Designing a minibinder against the 5'-nucleotidase SurE

A tyrosine on a surface loop was the landmark of this site on the bacterial 5'-nucleotidase SurE. Nearby lay a helix carrying a second tyrosine, a strand running into a proline, and a cluster of charged side chains.

The target had this sequence: MQILLTNDDGVYGDGLYAAWQALLDAGHDVFVCVPDRPRSACSHQITMHKPLRVKQIETPVGIAHASNGTPADCVPLALLQLMKTPPDLVVSGINLGPNLGDDVHYSGTVGGAMEGVLNGFRAVAISLVTHENPLWEGAARFLADFVPKAVALDLPRDTFLNVNVPNLPVESLKGARATSQGSRRYKGDITRHTAPVQGEYYWRGGEVVDRAESDDADVLVIKDGWISVTPLHVDITRRDAIATVASVL

The starting design, a 68-residue minibinder, had this one: MKVYSEDGLAEGELLIFPKYLMAILGVEKGDDVNFVAFKYDKSLSDEEILDLAIEKFEKKYPEIKFKR

Folding the sequences together gives this model.
């Protein structure tokens, strides 16, 4: 199959090469377009006020196209200007770090997949749930095996798949589960600080607090050693509330 | 592994991918980023891989010289 591979970790992303090699080994054709540097927490940001640039990097794995844009810029850039043939699947990842619960709203990894859907293509975001000592094989193997399944799924056109993989040896992964988006918030998210010279400043940070309304939540399934596959959609209309809103107009 | 230009205006980062015997040096200067990527012999140390990366980068982008 023809795959467009992007990420938000950029051309330096260790997970890029894990995904790329696994997809090639499975017999897929892979077109790589990624940011030239990390774009963490960029959400679905696009670049409007400067020209986008692309450089080709000849690597032993293949040619990587590195852009000064975000993953959401890289997707249409590749689709509309760089690729000779359209992809069967847009893959964003493998990200170093989870994209669980509410974090999907800030994720450049998810933003890349959203952009794929907005351009009319099936899309998968995939993340390894760790910040340290990554074990890429489980996520890379799952991705390669999942490609034909993701393409063949009967999904609404506005739907992408958000995959999170526990950082475990392959033999310790319990398999994959269809999941819902849980809640992930941060205790002490914004902290205030005072510097003697510069005055007040603020840091983002904090302790992760996970919550779930159901037992199929991505944040719970991951802790139990399952790969989480969450269908998400880009049409954010709350359709069951249109009538409620209309009742006061 | 980080490396810096002699004039302090450019910062390089070397990433080594042992599984693929591949290395990438990316060098930032202002808004610009330039790269060299290559296969290396498994007998090389990380420092030898860095030296090779710098040599390849300086050949391709001779306006930048690294402190090493």
């Amino acid at each position: 199959m023809q795959i467009l591979l992007t990420n938000d970790d950029g051309v330096y992303g260790d997970g890029l090469y894990a995904a790329w090699q696994a997809l090639l080994d499975a017999g897929h054709d892979v077109f790589v377009c990624v940011p030239d540097r990390p774009r963490s927490a960029c959400s679905h940001q696009i670049t409007m006020h400067k020209p986008l640039r692309v450089k080709q990097i000849e690597t032993p794995v293949g040619i990587a196209h590195a852009s000064n844009g975000t993953p959401a810029d890289c997707v249409p850039l590749a689709l509309l200007q760089l690729m000779k043939t359209p992809p069967d699947l847009v893959v964003s990842g493998i990200n170093l770090g989870p994209n669980l619960g509410d974090d999907v709203h800030y994720s450049g990894t998810v933003g890349g997949a959203m952009e794929g859907v907005l351009n009319g293509f099936r899309a998968v975001a995939i993340s390894l749930v760790t910040h340290e000592n990554p074990l890429w094989e489980g996520a890379a193997r799952f991705l390669a095996d999942f490609v034909p399944k993701a393409v063949a799924l009967d999904l609404p056109r506005d739907t992408f798949l958000n995959v999170n993989v526990p950082n475990l040896p392959v033999e310790s992964l319990k398999g994959a589960r269809a999941t819902s988006q849980g809640s992930r918030r941060y205790k002490g998210d914004i902290t205030r600080h005072t510097a003697p010279v510069q005055g007040e400043y603020y840091w983002r940070g904090g302790e992760v607090v996970d919550r779930a309304e159901s037992d199929d939540a991505d944040v719970l399934v991951i802790k139990d050693g399952w790969i989480s596959v969450t269908p998400l959609h880009v049409d954010i209309t709350r359709r069951d509330a249109i009538a409620t809103v209309a009742s006061v107009l | 592994m980080k490396v810096y230009s002699e004039d302090g205006l450019a910062e390089g980062e070397l990433l080594i991918f042992p599984k693929y015997l591949m290395a990438i040096l990316g060098v930032e200067k202002g808004d610009d980023v330039n790269f060299v990527a290559f296969k290396y012999d498994k007998s090389l140390s990380d420092e030898e891989i860095l030296d090779l990366a710098i040599e390849k980068f300086e050949k391709k982008y001779p306006e930048i010289k690294f402190k090493r």

Every structure and outcome here was a computed prediction, with nothing measured in a lab.

At the start, binder residues E13 and L15 lay against that loop tyrosine, target Y12, while binder F17, Y20, M22 and I24 gathered around the helix tyrosine, target Y17. The binder's fourth strand followed the target from K55 to P60. A script chose the substitutions, and each variant was built on and compared with the best design so far, the working design.

The first variant combined F17Y and M22V, on the binder's second and third strands. The modeled complex suggested that the pair loosened binding. Binder F17 had rested against target D14 and Y17, and binder M22 against target Y17, P60 and V61. Neither replacement could be placed reliably. Valine may have lacked methionine's reach, or the added hydroxyl may have fitted poorly, but the effects could not be separated. The starting design stayed.

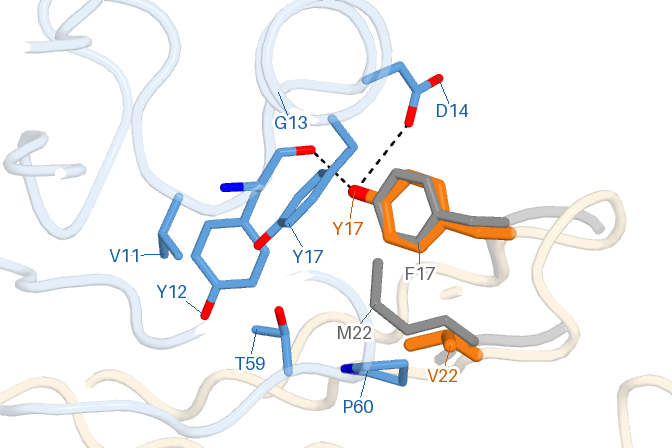
Binder substitutions F17Y and M22V near target Y12, D14, Y17 and P60, with old side chains in gray, new ones in orange and target residues in blue. Each close-up shows one of several predicted models, with close polar atoms joined by dashes; the text follows the consensus of the predictions, so the two can differ.

Once Y20H and K67S, both in binder loops, were in the sequence, predicted affinity was lower. Binder Y20 had leaned on Y17 and Q21 of the target helix, whereas binder K67 had no consistent partner. The new side chains had uncertain positions. The smaller, more polar ring at position 20 was the likelier cause, since that position had contacts to lose. Both substitutions were dropped.

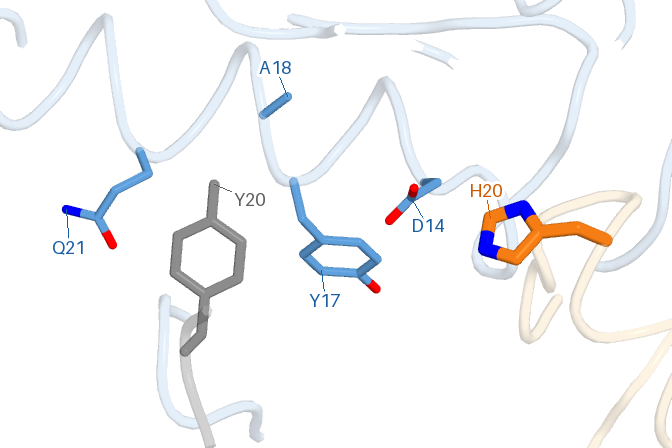
Binder Y20H, overlaid on the earlier design's pose, with target D14, Y17, A18 and Q21.

Under D32E, in the loop before the binder's fourth strand, the interface was predicted to become weaker. The aspartate had formed salt bridges with target R53 and K55, and the glutamate could not be located with confidence. The charge was unchanged, so perhaps the extra methylene suited the loop poorly as it then sat. The working design kept its aspartate.

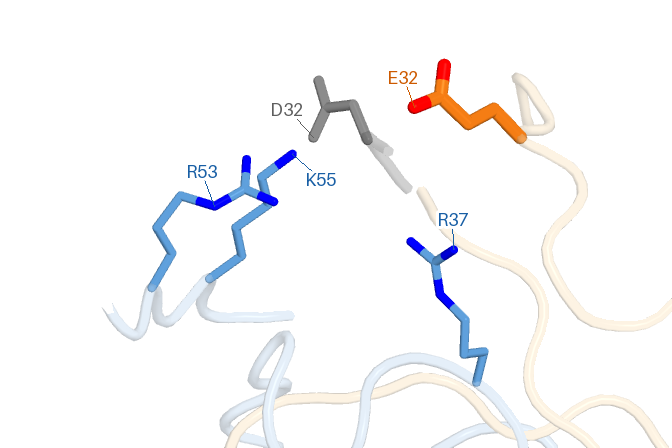
Binder D32E, overlaid on the earlier design's pose, with target R37, R53 and K55.

In silico, M22F raised affinity for the target. Where methionine had touched target Y17, P60 and V61, phenylalanine lay along E58, T59 and P60, at the end of the target strand. Its neighbors adjusted too. Binder F17 exchanged target D14 for P60, and binder Y20 gave up its packing on the helix for a hydrogen bond to target Q21 and a contact with P60. Aromatic rings often stack well on proline, which may explain the gain. This variant became the working design.

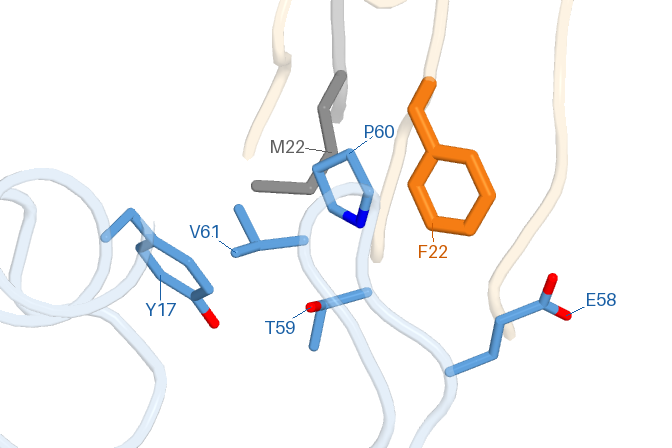
Binder M22F among target Y17, E58, T59, P60 and V61.

The A37S variant's affinity was estimated to be higher than that of the working design. On the binder's fourth strand, alanine had only grazed target E58, while serine made a hydrogen bond to that residue's backbone. The hydroxyl probably satisfied an exposed polar group on the target strand while adding very little bulk. The serine was carried forward.

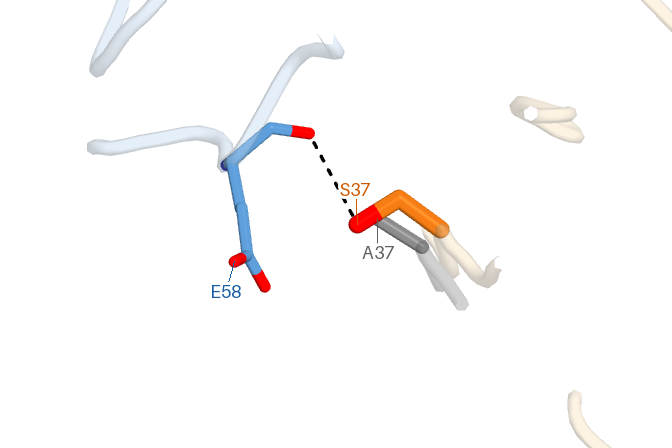
Binder A37S beside target E58.

Next came Y20W with E28D, and the modeled complex suggested tighter binding. Tryptophan gave up the tyrosine's hydrogen bond to target Q21 but spread across Q21, P60 and V61. On the binder's third strand, the shorter D28 kept the salt bridge to target R37 without the glutamate's packing, and binder D31 stopped packing against target K50. The broader ring was a plausible source of the gain, though neither substitution was tested alone. Both entered the working design.

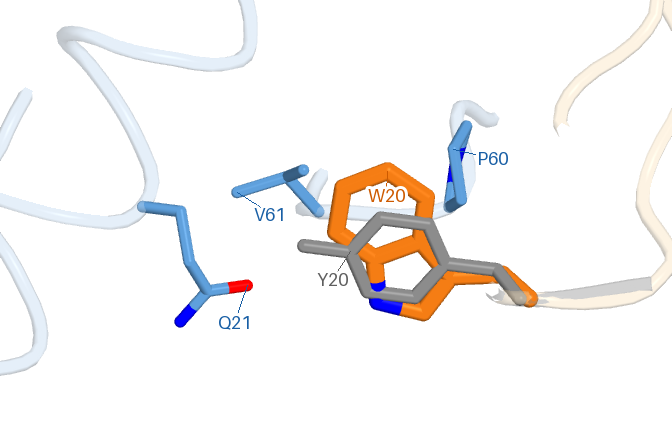
Binder Y20W with target Q21, P60 and V61.

With F35Y in the sequence, computed affinity was far lower. Binder F35, on the fourth strand, had nestled among target V11, D36 and I57, and the tyrosine found no dependable position. Only a hydroxyl had been added, which suggested a snug spot with no room or no suitable partner for a polar group. Phenylalanine stayed.

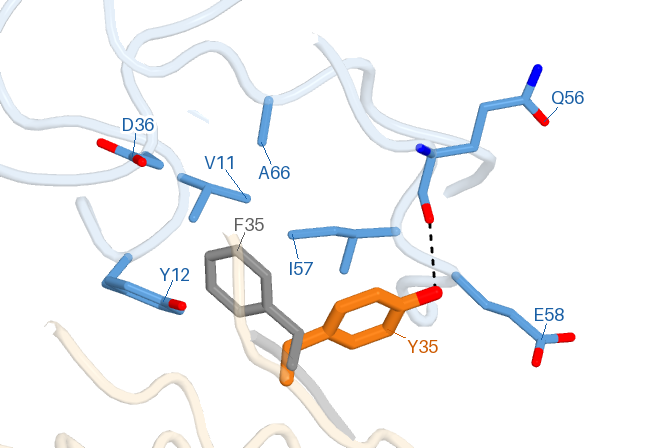
Binder F35Y among target V11, Y12, D36, I57 and A66.

Under S37N, the interface was expected to become much weaker. Yet asparagine made a hydrogen bond to the backbone of target E58 just as serine had, and binder L15 even gained a contact with target Y17. The contacts therefore did not explain the result, although the larger amide might have been awkward so close to the target strand. The working design retained serine.

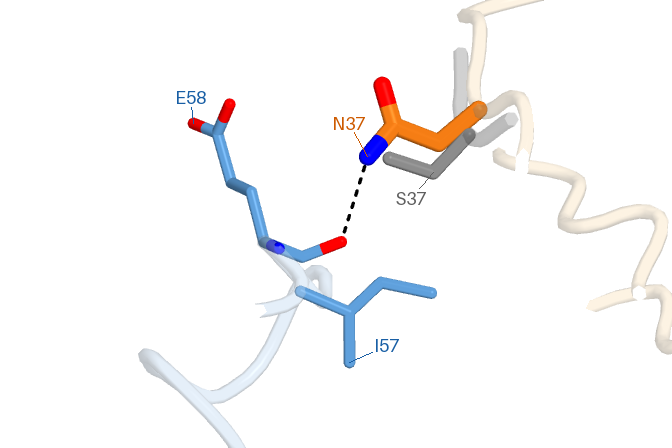
Binder S37N beside target I57 and E58.

In silico, L15I left affinity about where it was. On the binder's second strand, leucine and isoleucine both sat against target Y12, so either hydrophobic shape seemed to serve. A salt bridge also appeared between binder D32 and target K55, with no evident net benefit. The substitution was not kept.

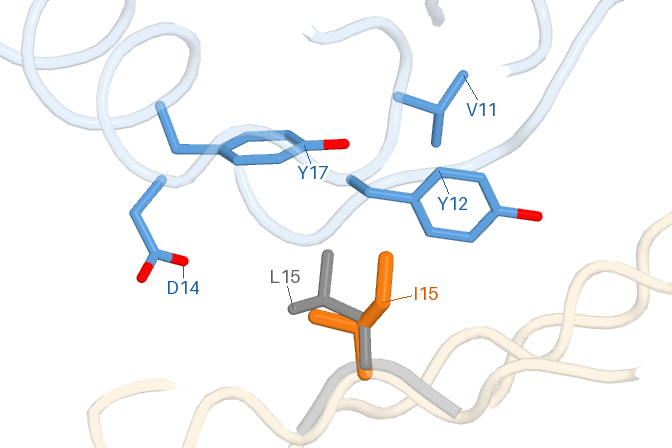
Binder L15I with target V11, Y12, D14 and Y17.

For the variant carrying F22L and V27L, both on the binder's third strand, affinity was estimated to be far below that of the working design. Binder F22 had covered target E58, T59 and P60, while binder V27 had only brushed target Y12. The placement of both leucines was unclear. Losing the ring seemed the more likely cause, although extra bulk at position 27 could have contributed. Neither was carried forward.

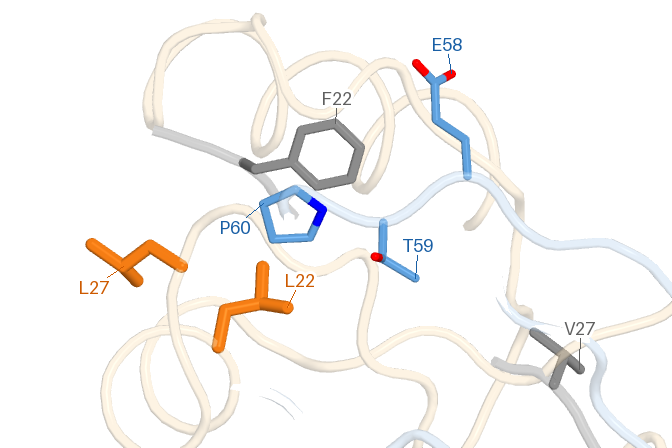
Binder F22L and V27L, overlaid on the earlier design's pose, with target E58, T59 and P60.

The modeled complex suggested that F22V together with D31H loosened binding greatly. Valine still reached target P60 but no longer E58 or T59. In the binder loop, D31 had held a salt bridge to target K50 and a hydrogen bond to target N68, whereas histidine merely skimmed target R37 and N68. Binder D32 also came close to the like charge of target D36. Any of these changes could have hurt, and new contacts from binder L15 to target Y17 and from binder I24 to target I57 did not make up for them. The variant was set aside.

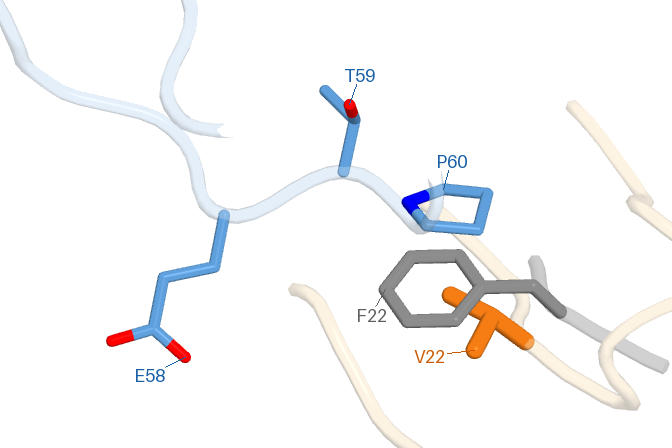
Binder F22V beside target E58, T59 and P60.

Once W20H and F22I were in place, predicted affinity was much lower. Between them, the two original rings had covered target Q21 and the stretch from E58 to V61, and both had touched P60. Neither smaller replacement took up a well-defined position. This fitted a need for broad aromatic surfaces around the proline, without showing which loss mattered more. The working design was unchanged.

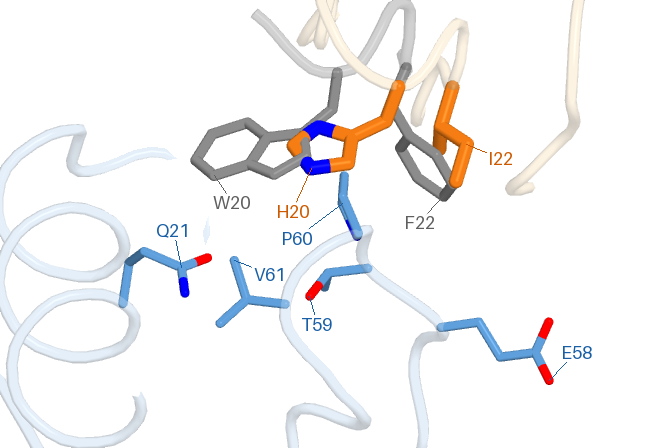
Binder W20H and F22I with target Q21, E58, T59, P60 and V61.

Under I24T, the computed interface became far weaker. In the working design this third-strand isoleucine rested on target T59, and the prediction left the threonine's position in doubt. Both side chains are beta-branched and comfortable in strands, so the loss of hydrophobic bulk or the arrival of a hydroxyl was probably responsible. Isoleucine stayed.

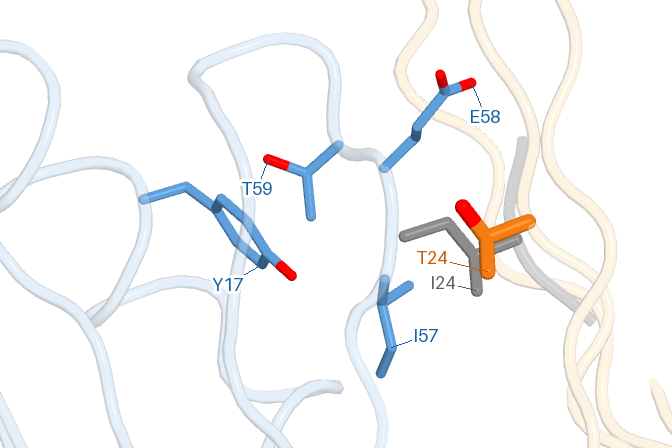
Binder I24T among target Y17, I57, E58 and T59.

In silico, D32L made little difference to affinity. By this stage the binder's aspartate had only a glancing contact with target R37. Leucine lay against target R53 and K55, whose long side chains offer some nonpolar surface, and the backbone hydrogen bond of binder V33 moved from target K55 to D36. A negative charge at position 32 thus seemed dispensable in this setting. The leucine was not adopted.

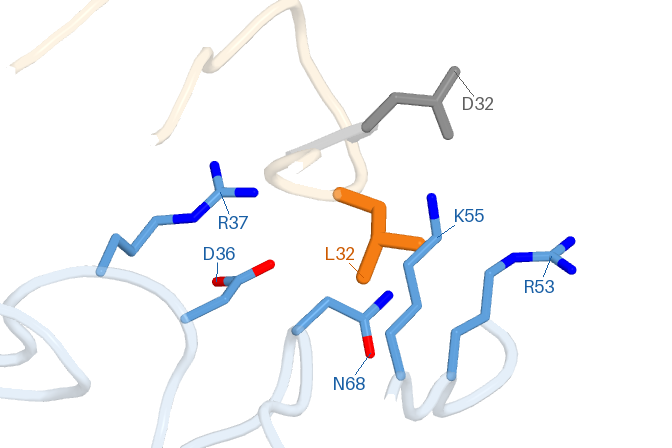
Binder D32L with target D36, R37, R53, K55 and N68.

The affinity of the variant with G26A and D32E was estimated to be higher than that of the working design. On the binder's third strand, glycine had made a backbone hydrogen bond to target Y12, and alanine now packed against that residue. Glutamate replaced the aspartate's faint contact with a salt bridge to target K55. Binder F35 also reached target A66, and binder S37 settled against target E58. D32E alone had lowered predicted affinity in the starting design, where the aspartate already had salt bridges. Either the altered surroundings now favored the longer side chain, or the alanine supplied the gain. Both were kept.

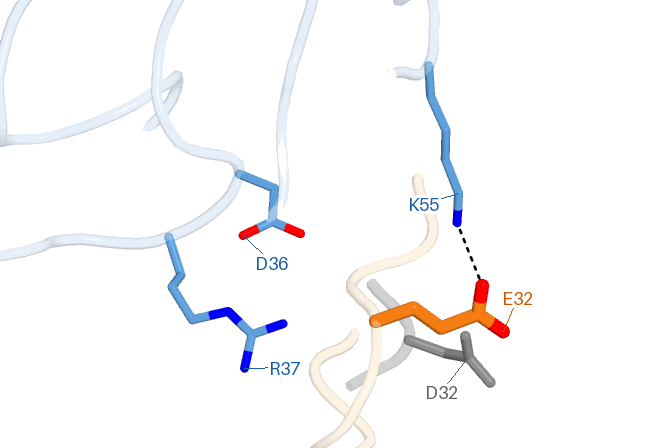
Binder D32E beside target D36, R37 and K55.

That variant was the best design overall. It carried Y20W, M22F, G26A, E28D, D32E and A37S, had a confidently modeled interface, and was predicted to bind far better than the start.

Its sequence was: MKVYSEDGLAEGELLIFPKWLFAILAVDKGDEVNFVSFKYDKSLSDEEILDLAIEKFEKKYPEIKFKR

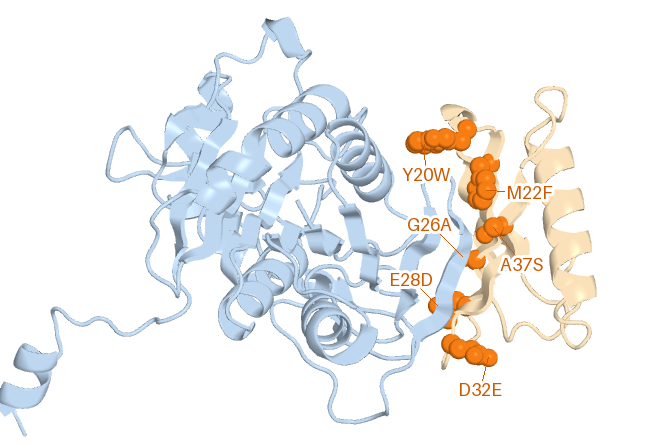
The whole final complex, with the target in pale blue, the binder in pale orange and the side chains that differ from the start as orange spheres.

So what did this target want from a binder? The predictions favored large aromatic side chains around target P60, with phenylalanine at binder position 22 and, on less direct evidence, tryptophan at 20. Along the target strand they favored a hydrophobic isoleucine at binder position 24, phenylalanine at 35, and a small serine at 37 to bond with the backbone of target E58. Against target Y12, binder position 15 accepted leucine or isoleucine, and the best design added alanine at 26. Acidic residues at binder positions 28 and 32 paired with target R37 and K55, although the preference at 32 appeared to depend on the rest of the design.

The clearest things to avoid, according to the predictions, were a hydroxyl on the ring at binder position 35, a polar threonine at 24 and the larger asparagine at 37. Histidine at 20 or 31 and branched aliphatic side chains at 22 also fared poorly, though always alongside a second substitution.